# Tuning an antibody against a HEAT repeat protein

The target is a HEAT repeat domain-containing protein from a marine sediment metagenome.

Target sequence, whose residues are named without a prefix: MAENKDVEGLIGVLIHNKNKHIVKRAIFALGEIKDKKAVEPLIEVGLKSGLITIRSAAIRALGDIGSNEAVKPLTMLMNDEKEKLNVREEISEVLGKIASEEVVTSLIAALG

Starting antibody Fv, with heavy (H:) and light (L:) chains each numbered sequentially: VH: QVQLQQPGAELVKPGASVKLSCKASGYTFTDYLMHWVKQRPGHGLEWIGEIDPETGQTNYNEKIQKKATLTADKSSSTAFMQLSSLTSEDSAVYYCAREVGAGGMDVWGAGTTVTVSS VL: DILLTQSPAILSVSPGERVSFSCRASQSIWRTLHWYQQRTNGSPRLLIKYASYSESGIPSRFSGSGSGTDFTLSINSVESEDIANYYCQQKDYLSVTFGSGTKLEIK

In silico complex, binder last:
Amino acid sequence: MAENKDVEGLIGVLIHNKNKHIVKRAIFALGEIKDKKAVEPLIEVGLKSGLITIRSAAIRALGDIGSNEAVKPLTMLMNDEKEKLNVREEISEVLGKIASEEVVTSLIAALG
Amino acid sequence: QVQLQQPGAELVKPGASVKLSCKASGYTFTDYLMHWVKQRPGHGLEWIGEIDPETGQTNYNEKIQKKATLTADKSSSTAFMQLSSLTSEDSAVYYCAREVGAGGMDVWGAGTTVTVSS
Amino acid sequence: DILLTQSPAILSVSPGERVSFSCRASQSIWRTLHWYQQRTNGSPRLLIKYASYSESGIPSRFSGSGSGTDFTLSINSVESEDIANYYCQQKDYLSVTFGSGTKLEIK
């Protein structure tokens, strides 16, 4: 598990490292940290990867972070018929997770 | 050293098929997508398709007539492209290229020049 | 389908001059745009990935910028070895497109 002080380093690994196993581990670590700085790199490098294992890792990490910035790119991929069905179902679950966190946040603000 | 080795030239007759090879060395073949790109003399680059060597999954350019079948042999770390029903329009240089990210192709072969004799 | 439009088709400049290459996407592709150099009789060479990140070993005179639909490759001081064709390229998930290219000539 990476520490918050290493977020920029993990983003650097995601962008520059050519080893998919190291990149995948960096993606998981970024999802655990939940720093929104990782959202754009996860979309640009991870979500758009041609490797299904990297795409799936990025989808999960984006869901764990929960940023609305991921909603449009995830929706576009979910609606792409070229994407495998199980990956599209995973995106649907992640979008539901992001939407549920948004609702909870709004309810907390309204009750506070 | 990461390399993609392609034969330099192939001469084929119209109507025939040819199978082009791209042998990878210096990296783990199954960890990266392999692309094929066509370039006619005096023309730009035209994407043909990609293959995931680990799974065999392929995606092809839907905007062009399908002439290519992509395969990969893990044991020899070699990607292949078979071109069928060749015409003079298929005379071109054909490159293989390794993807390193969201479509970035960081290593290219030297290309195979295919000449379809008339 | 995403179309990449490169302009101009030919750039003719003197050594030491700054030059810029334009690539325009028909719809937003965020930053997933890559630039390649291809010298005569050579293979394409990746210069810039994700609009602005230089590949290892690329001279610092090369830089990239842009996002969305408008992207620029720049050489801040052109050298004779920069004579080549330059292509932009994008991948939107499973679809790959190259621009038509811009030829750089040195006067």

All structures and effects on binding here come from computer prediction, with nothing measured in the lab.

## Candidate 1

What happens with L:K91R + L:S95T, both in CDR-L3?

The modelled interface improves greatly, making this the best design so far. L:Lys91 only grazes Gly50, while arginine also brushes Lys48, and H:Asp106 now rests against Lys18. Neither residue at L:95 has a lasting target contact. These small shifts hardly explain the gain, and neither mutation can be credited alone.

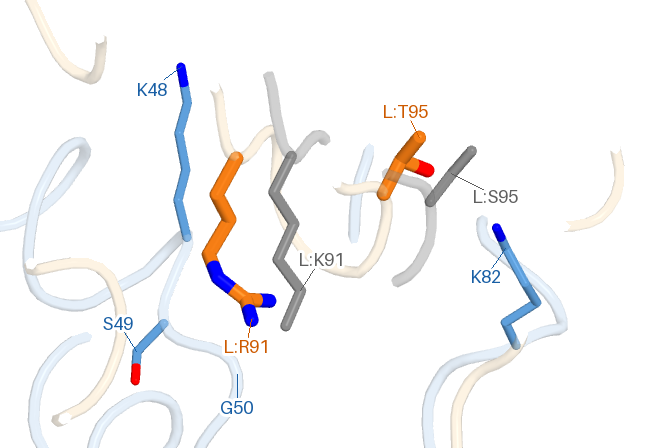
L:K91R + L:S95T near Lys48, Ser49, Gly50 and Lys82, with old side chains gray, new ones orange and target residues blue. The close-ups each come from a single predicted structure, whose polar contacts are dashed; a bond that most other predictions lack is treated as absent in the text.

## Candidate 2

How does L:R91L + L:T95S fare at the same positions?

The modelled interface deteriorates sharply. Leucine skims Lys48 but no longer reaches Gly50, L:95 stays out of contact, and L:Asp92 loses its salt bridge to Lys48. A shorter, nonpolar side chain may suit L:91 poorly, though the serine could contribute.

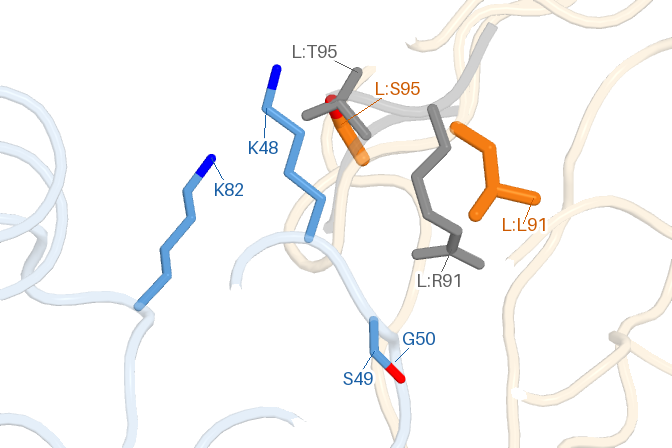
L:R91L + L:T95S with Lys48, Ser49, Gly50 and Lys82.

## Candidate 3

What follows from L:R91E + L:Y93R in CDR-L3?

There is a large deterioration in the modelled interface. L:Tyr93 lies against Arg55, Leu77, Asp80 and Glu83, hydrogen-bonding to the last. Arginine forms salt bridges with those acids but brings its positive charge close to Arg55. L:Glu91 only grazes Lys48, and the L:Asp92 salt bridge disappears. Either mutation could be responsible.

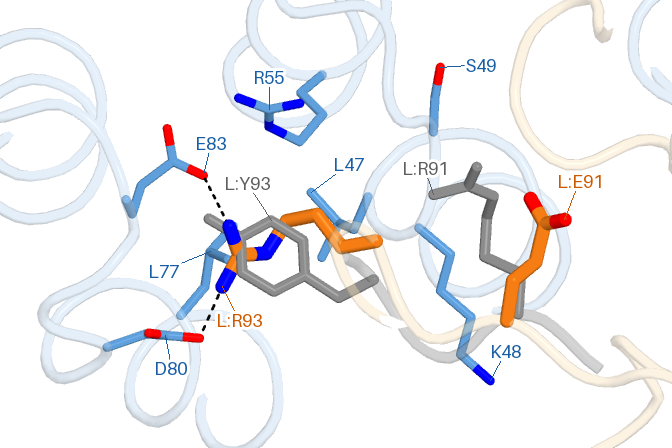
L:R91E + L:Y93R among Lys48, Ser49, Arg55, Asp80 and Glu83.

## Candidate 4

What does H:A102S do in CDR-H3?

The modelled interface holds about steady, so alanine stays. It lightly touches Glu44, Val45, Lys48 and Ser49, whereas serine hydrogen-bonds to the Val45 backbone. The new bond may only repay the cost of taking a hydroxyl out of water.

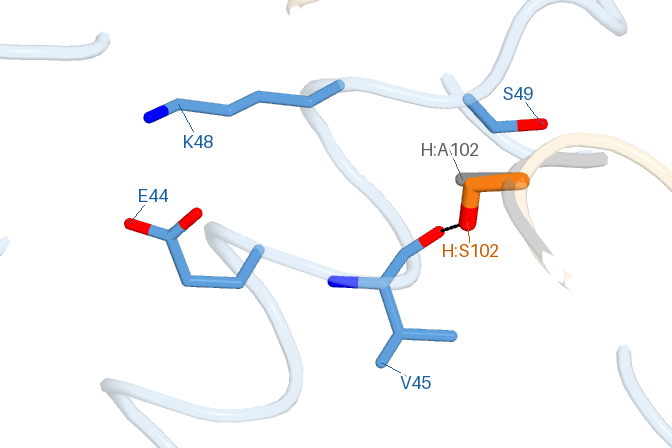
H:A102S beside Glu44, Val45, Lys48 and Ser49.

## Candidate 5

What is the effect of L:Y93H in CDR-L3?

The modelled interface improves, and histidine is carried forward. It keeps tyrosine's contacts and adds a hydrogen bond to Asp80 and a main-chain bond to Lys48. Elsewhere, H:Asn59 bonds to Lys82, and L:Trp30 settles against Ile43 and Lys48. A compact polar ring probably serves both acids without needing a full positive charge beside Arg55.

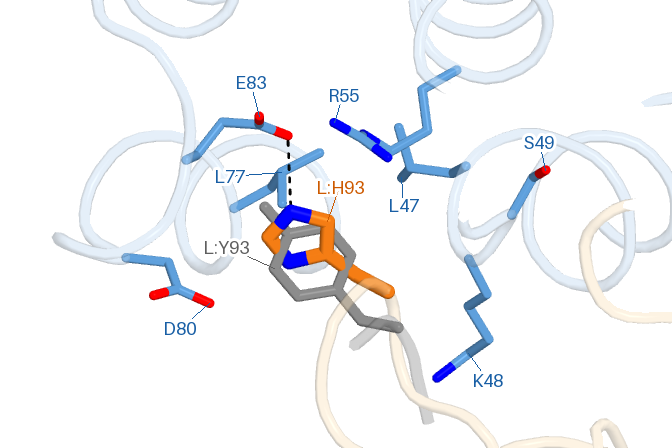
L:Y93H with Lys48, Arg55, Leu77, Asp80 and Glu83.

## Candidate 6

How does H:N59D + L:H93Y, in CDR-H2 and CDR-L3, compare with the best design so far?

The modelled interface deteriorates markedly. H:Asp59 drops asparagine's hydrogen bond to Lys82 and finds no stable partner, despite a charge that might attract lysine. Tyrosine keeps the bond to Glu83 but loses Asp80. Undoing the histidine probably accounts for part of the decline.

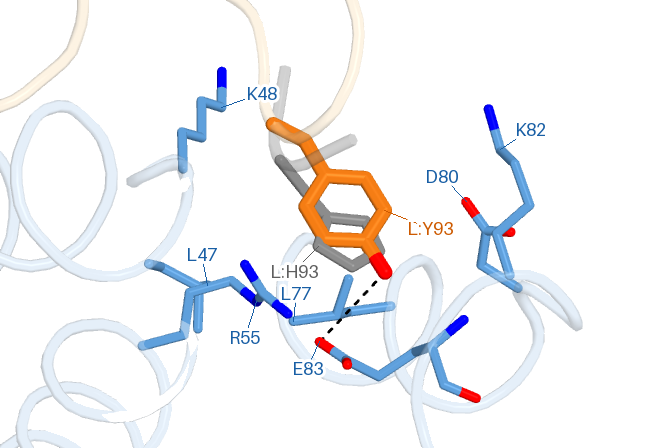
L:H93Y near Arg55, Leu77, Asp80, Lys82 and Glu83.

## Candidate 7

And L:Y53E + L:H93Y, in CDR-L2 and CDR-L3?

Here the modelled interface deteriorates. L:Tyr53 covers Ile15 and His16, while glutamate hydrogen-bonds to His16 but gives up the hydrophobic Ile15 contact. L:Tyr93 again misses Asp80, and H:Asp31 loses its salt bridge to Lys20. With the reversion included, the glutamate's own effect is unclear.

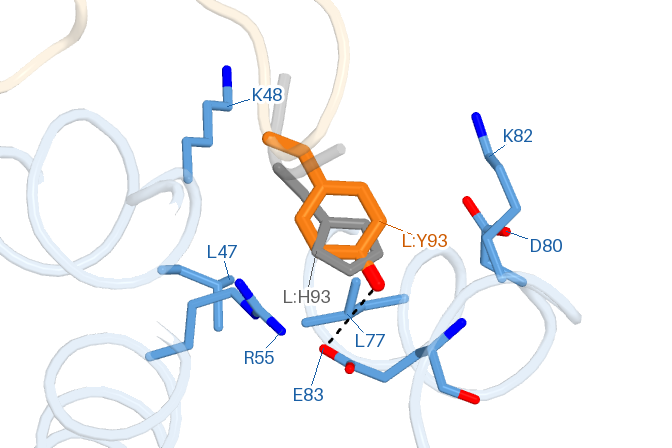
L:H93Y with Lys48, Arg55, Leu77, Asp80 and Glu83.

## Candidate 8

Where does L:R91N + L:H93R leave CDR-L3?

The modelled interface deteriorates steeply. L:Arg91 now sits against Ser49 in the best design so far, but asparagine merely brushes Lys48. L:Arg93 trades histidine's hydrogen bonds and packing for faint contact with Asp80 and Lys82. Bonds to the Gly50 and Glu44 backbones also vanish, suggesting that the disturbance spreads to neighbouring loops.

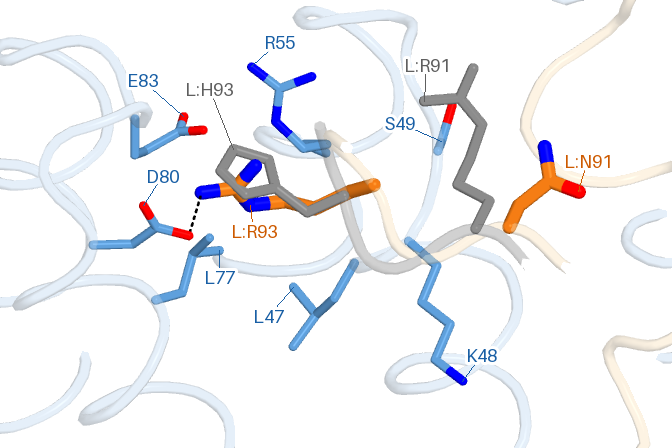
L:R91N + L:H93R near Lys48, Ser49, Arg55, Asp80 and Glu83.

## Candidate 9

What comes of H:D31Q + L:Y53W, in CDR-H1 and CDR-L2?

The pair makes the modelled interface deteriorate badly. Neutral glutamine keeps aspartate's hydrogen bond to His21 but loses the salt bridge and packing with Lys20. Tryptophan meets Ile15 and His16 just as tyrosine does. The missing charge is a plausible cause, although the larger ring is not tested separately.

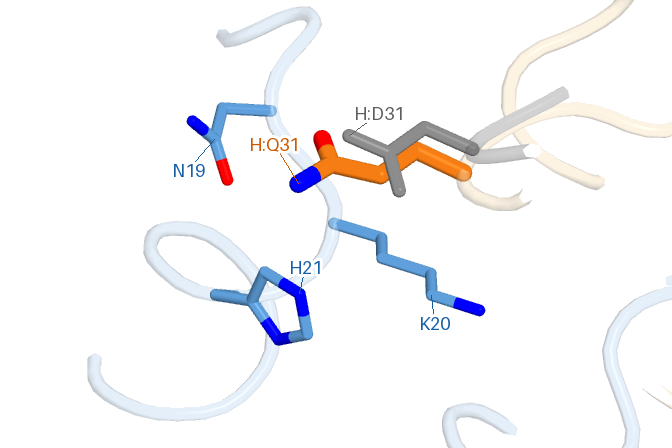
H:D31Q beside Asn19, Lys20 and His21.

## Candidate 10

What does L:R91Y do on its own?

The modelled interface deteriorates heavily. Tyrosine leans on Lys48 and Gly50 instead of Ser49, while H:Gly101 and L:Thr32 lose their bonds to the Gly50 and Glu44 backbones. This single mutation shows that arginine matters. Its flexible reach and hydrogen-bond donors may fit this target loop better than the other side chains tried.

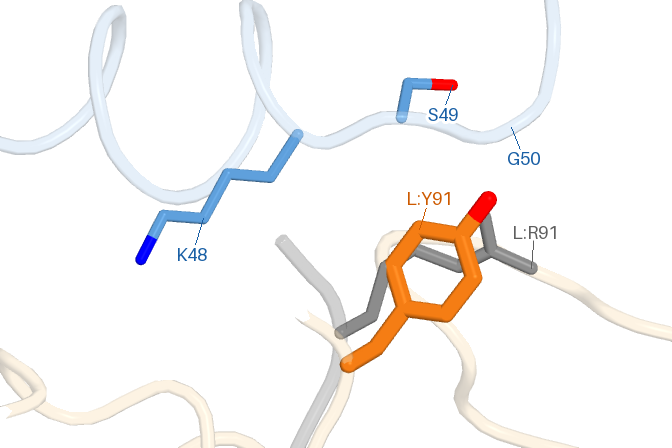
L:R91Y against Lys48, Ser49 and Gly50.

## Candidate 11

How does the design respond to L:R31P + L:H93F, in CDR-L1 and CDR-L3?

Its modelled interface deteriorates. Proline touches Glu44 as arginine does, but adjacent L:Trp30 and L:Thr32 lose their hold on that residue. Phenylalanine, whose ring cannot make histidine's hydrogen bonds, keeps only Leu77. Both lost polarity and a stiffened CDR-L1 could contribute.

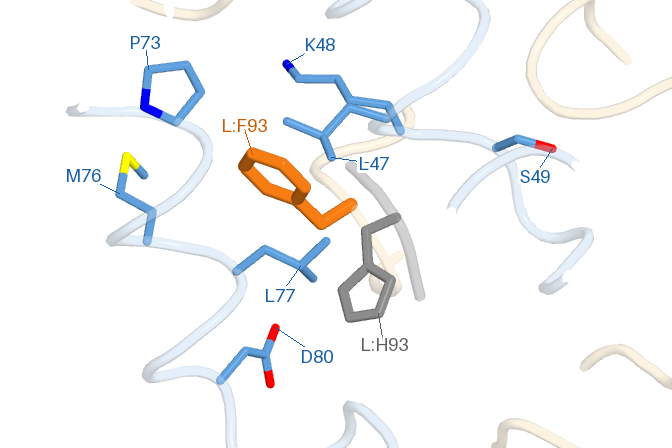
L:H93F near Lys48, Pro73, Met76, Leu77 and Asp80.

## Candidate 12

What about H:L33N + L:I29L, in CDR-H1 and CDR-L1?

A large deterioration of the modelled interface follows. H:Leu33 nestles against Gly50 and Leu51. Asparagine replaces that with a hydrogen bond to the Gly50 backbone, while H:Gly101 loses its own bond there. L:Leu29 gives up isoleucine's faint contact with Lys48. Leu51 may need a hydrophobic partner, but the pairing leaves this unproven.

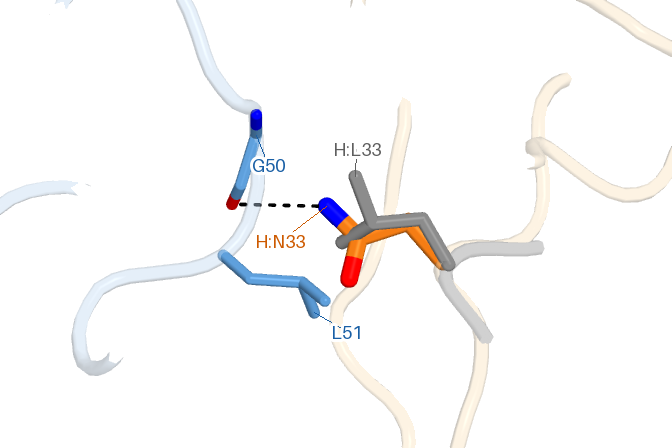
H:L33N next to Gly50 and Leu51.

## Candidate 13

What results from H:D31T + L:W30I, in CDR-H1 and CDR-L1?

The modelled interface deteriorates severely. Threonine loses the Lys20 salt bridge and His21 hydrogen bond. L:Trp30 spans Glu40, Ile43, Glu44, Lys48 and Pro73, whereas the smaller isoleucine reaches only the glutamates. Both sites give up contacts, so the cost cannot be divided between them.

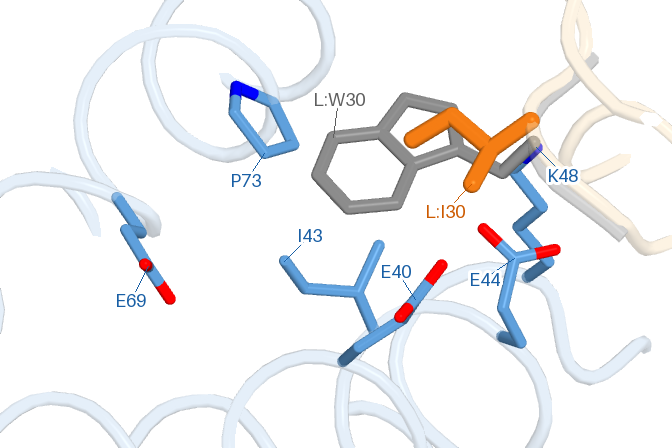
L:W30I facing Glu40, Ile43, Glu44, Lys48 and Pro73.

## Candidate 14

How does H:G101E play out in CDR-H3?

The modelled interface deteriorates. Glycine's main-chain hydrogen bond with Gly50 gives way to glutamate lying against Val23 and Ile54. An acid is a poor match for those hydrophobic residues, and having no side chain probably lets the loop approach Gly50 closely.

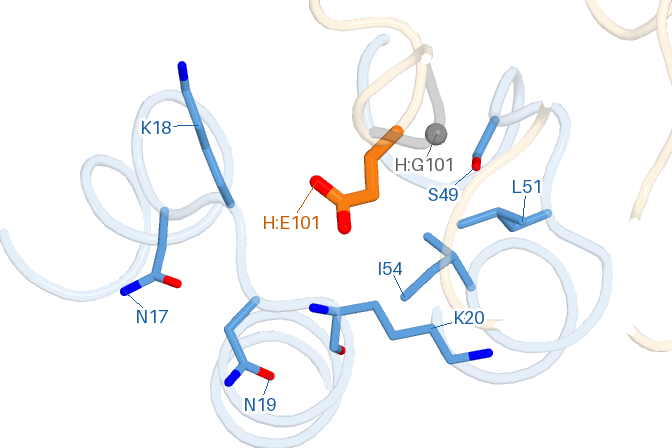
H:G101E near Lys18, Lys20, Ser49, Leu51 and Ile54.

## Candidate 15

What changes with H:D106Y + L:L94S, in CDR-H3 and CDR-L3?

The modelled interface improves, and both mutations join the best design so far. H:Tyr106 lies against Lys18 in place of aspartate's salt bridge. H:Tyr32 also closes on Lys18, and L:Lys49 hydrogen-bonds to His16. L:Ser94 only grazes Lys82, losing leucine's packing and backbone bond. Aromatic cover of Lys18 may outweigh the losses, but neither mutation is isolated.

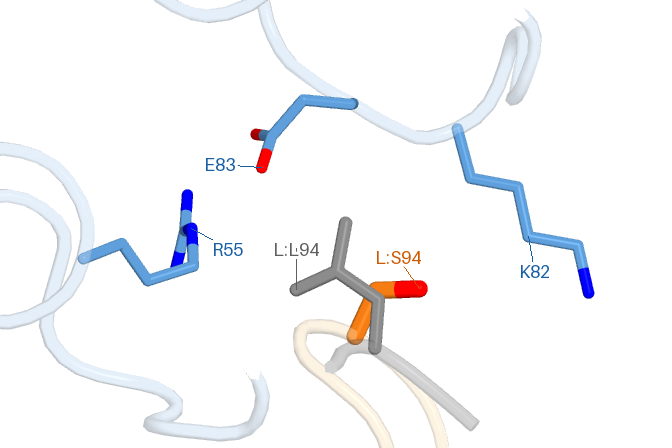
L:L94S near Arg55, Lys82 and Glu83.

## Candidate 16

What does L:T32E bring to CDR-L1?

The modelled interface deteriorates sharply. Threonine hydrogen-bonds to the Glu44 backbone and rests against Lys48, while glutamate only skims Glu44. L:Trp30 also loses Ile43 and Pro73. A longer, negative side chain beside a target acid probably displaces the loop.

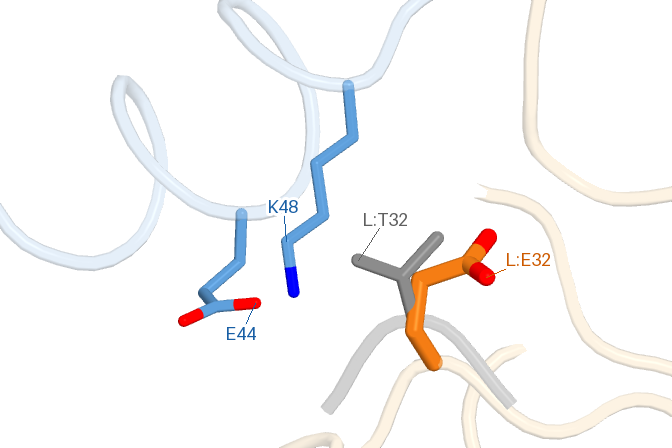
L:T32E beside Glu44 and Lys48.

## The resulting design

Candidate 15 is the best overall, carrying H:D106Y + L:K91R + L:Y93H + L:L94S + L:S95T. Its modelled interface is confidently predicted and greatly improved over the start.

Final sequence: VH: QVQLQQPGAELVKPGASVKLSCKASGYTFTDYLMHWVKQRPGHGLEWIGEIDPETGQTNYNEKIQKKATLTADKSSSTAFMQLSSLTSEDSAVYYCAREVGAGGMYVWGAGTTVTVSS VL: DILLTQSPAILSVSPGERVSFSCRASQSIWRTLHWYQQRTNGSPRLLIKYASYSESGIPSRFSGSGSGTDFTLSINSVESEDIANYYCQQRDHSTVTFGSGTKLEIK

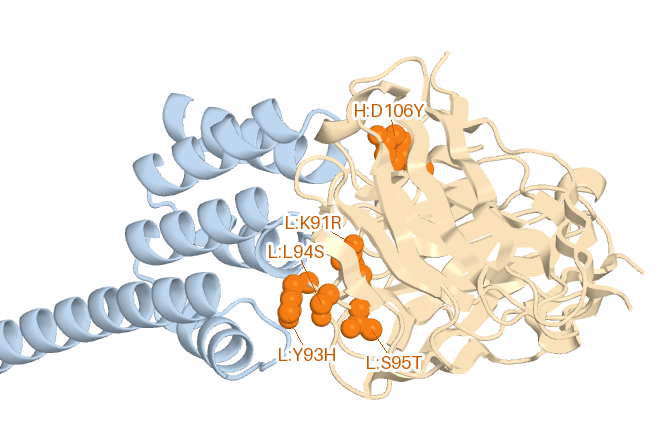
The final complex, with the target pale blue, the binder pale orange and side chains that differ from the start as orange spheres.

## What this target wants

The predictions favor arginine at L:91, which in the final model bonds to the Lys48 backbone, and a compact polar histidine at L:93, between Arg55, Leu77, Asp80 and Glu83. They also favor glycine at H:101 against Gly50 and a small, neutral threonine at L:32 against Glu44. Single mutations support each of these.

Paired mutations suggest, less firmly, an acid at H:31 for Lys20, a hydrophobic residue at H:33 for Leu51, a broad ring at L:30 over Ile43 and Pro73, and tyrosine at H:106 for Lys18.

The predictions argue against glutamate at H:101 or L:32, replacing L:Arg91, and trading established packing or main-chain bonds for a new polar contact.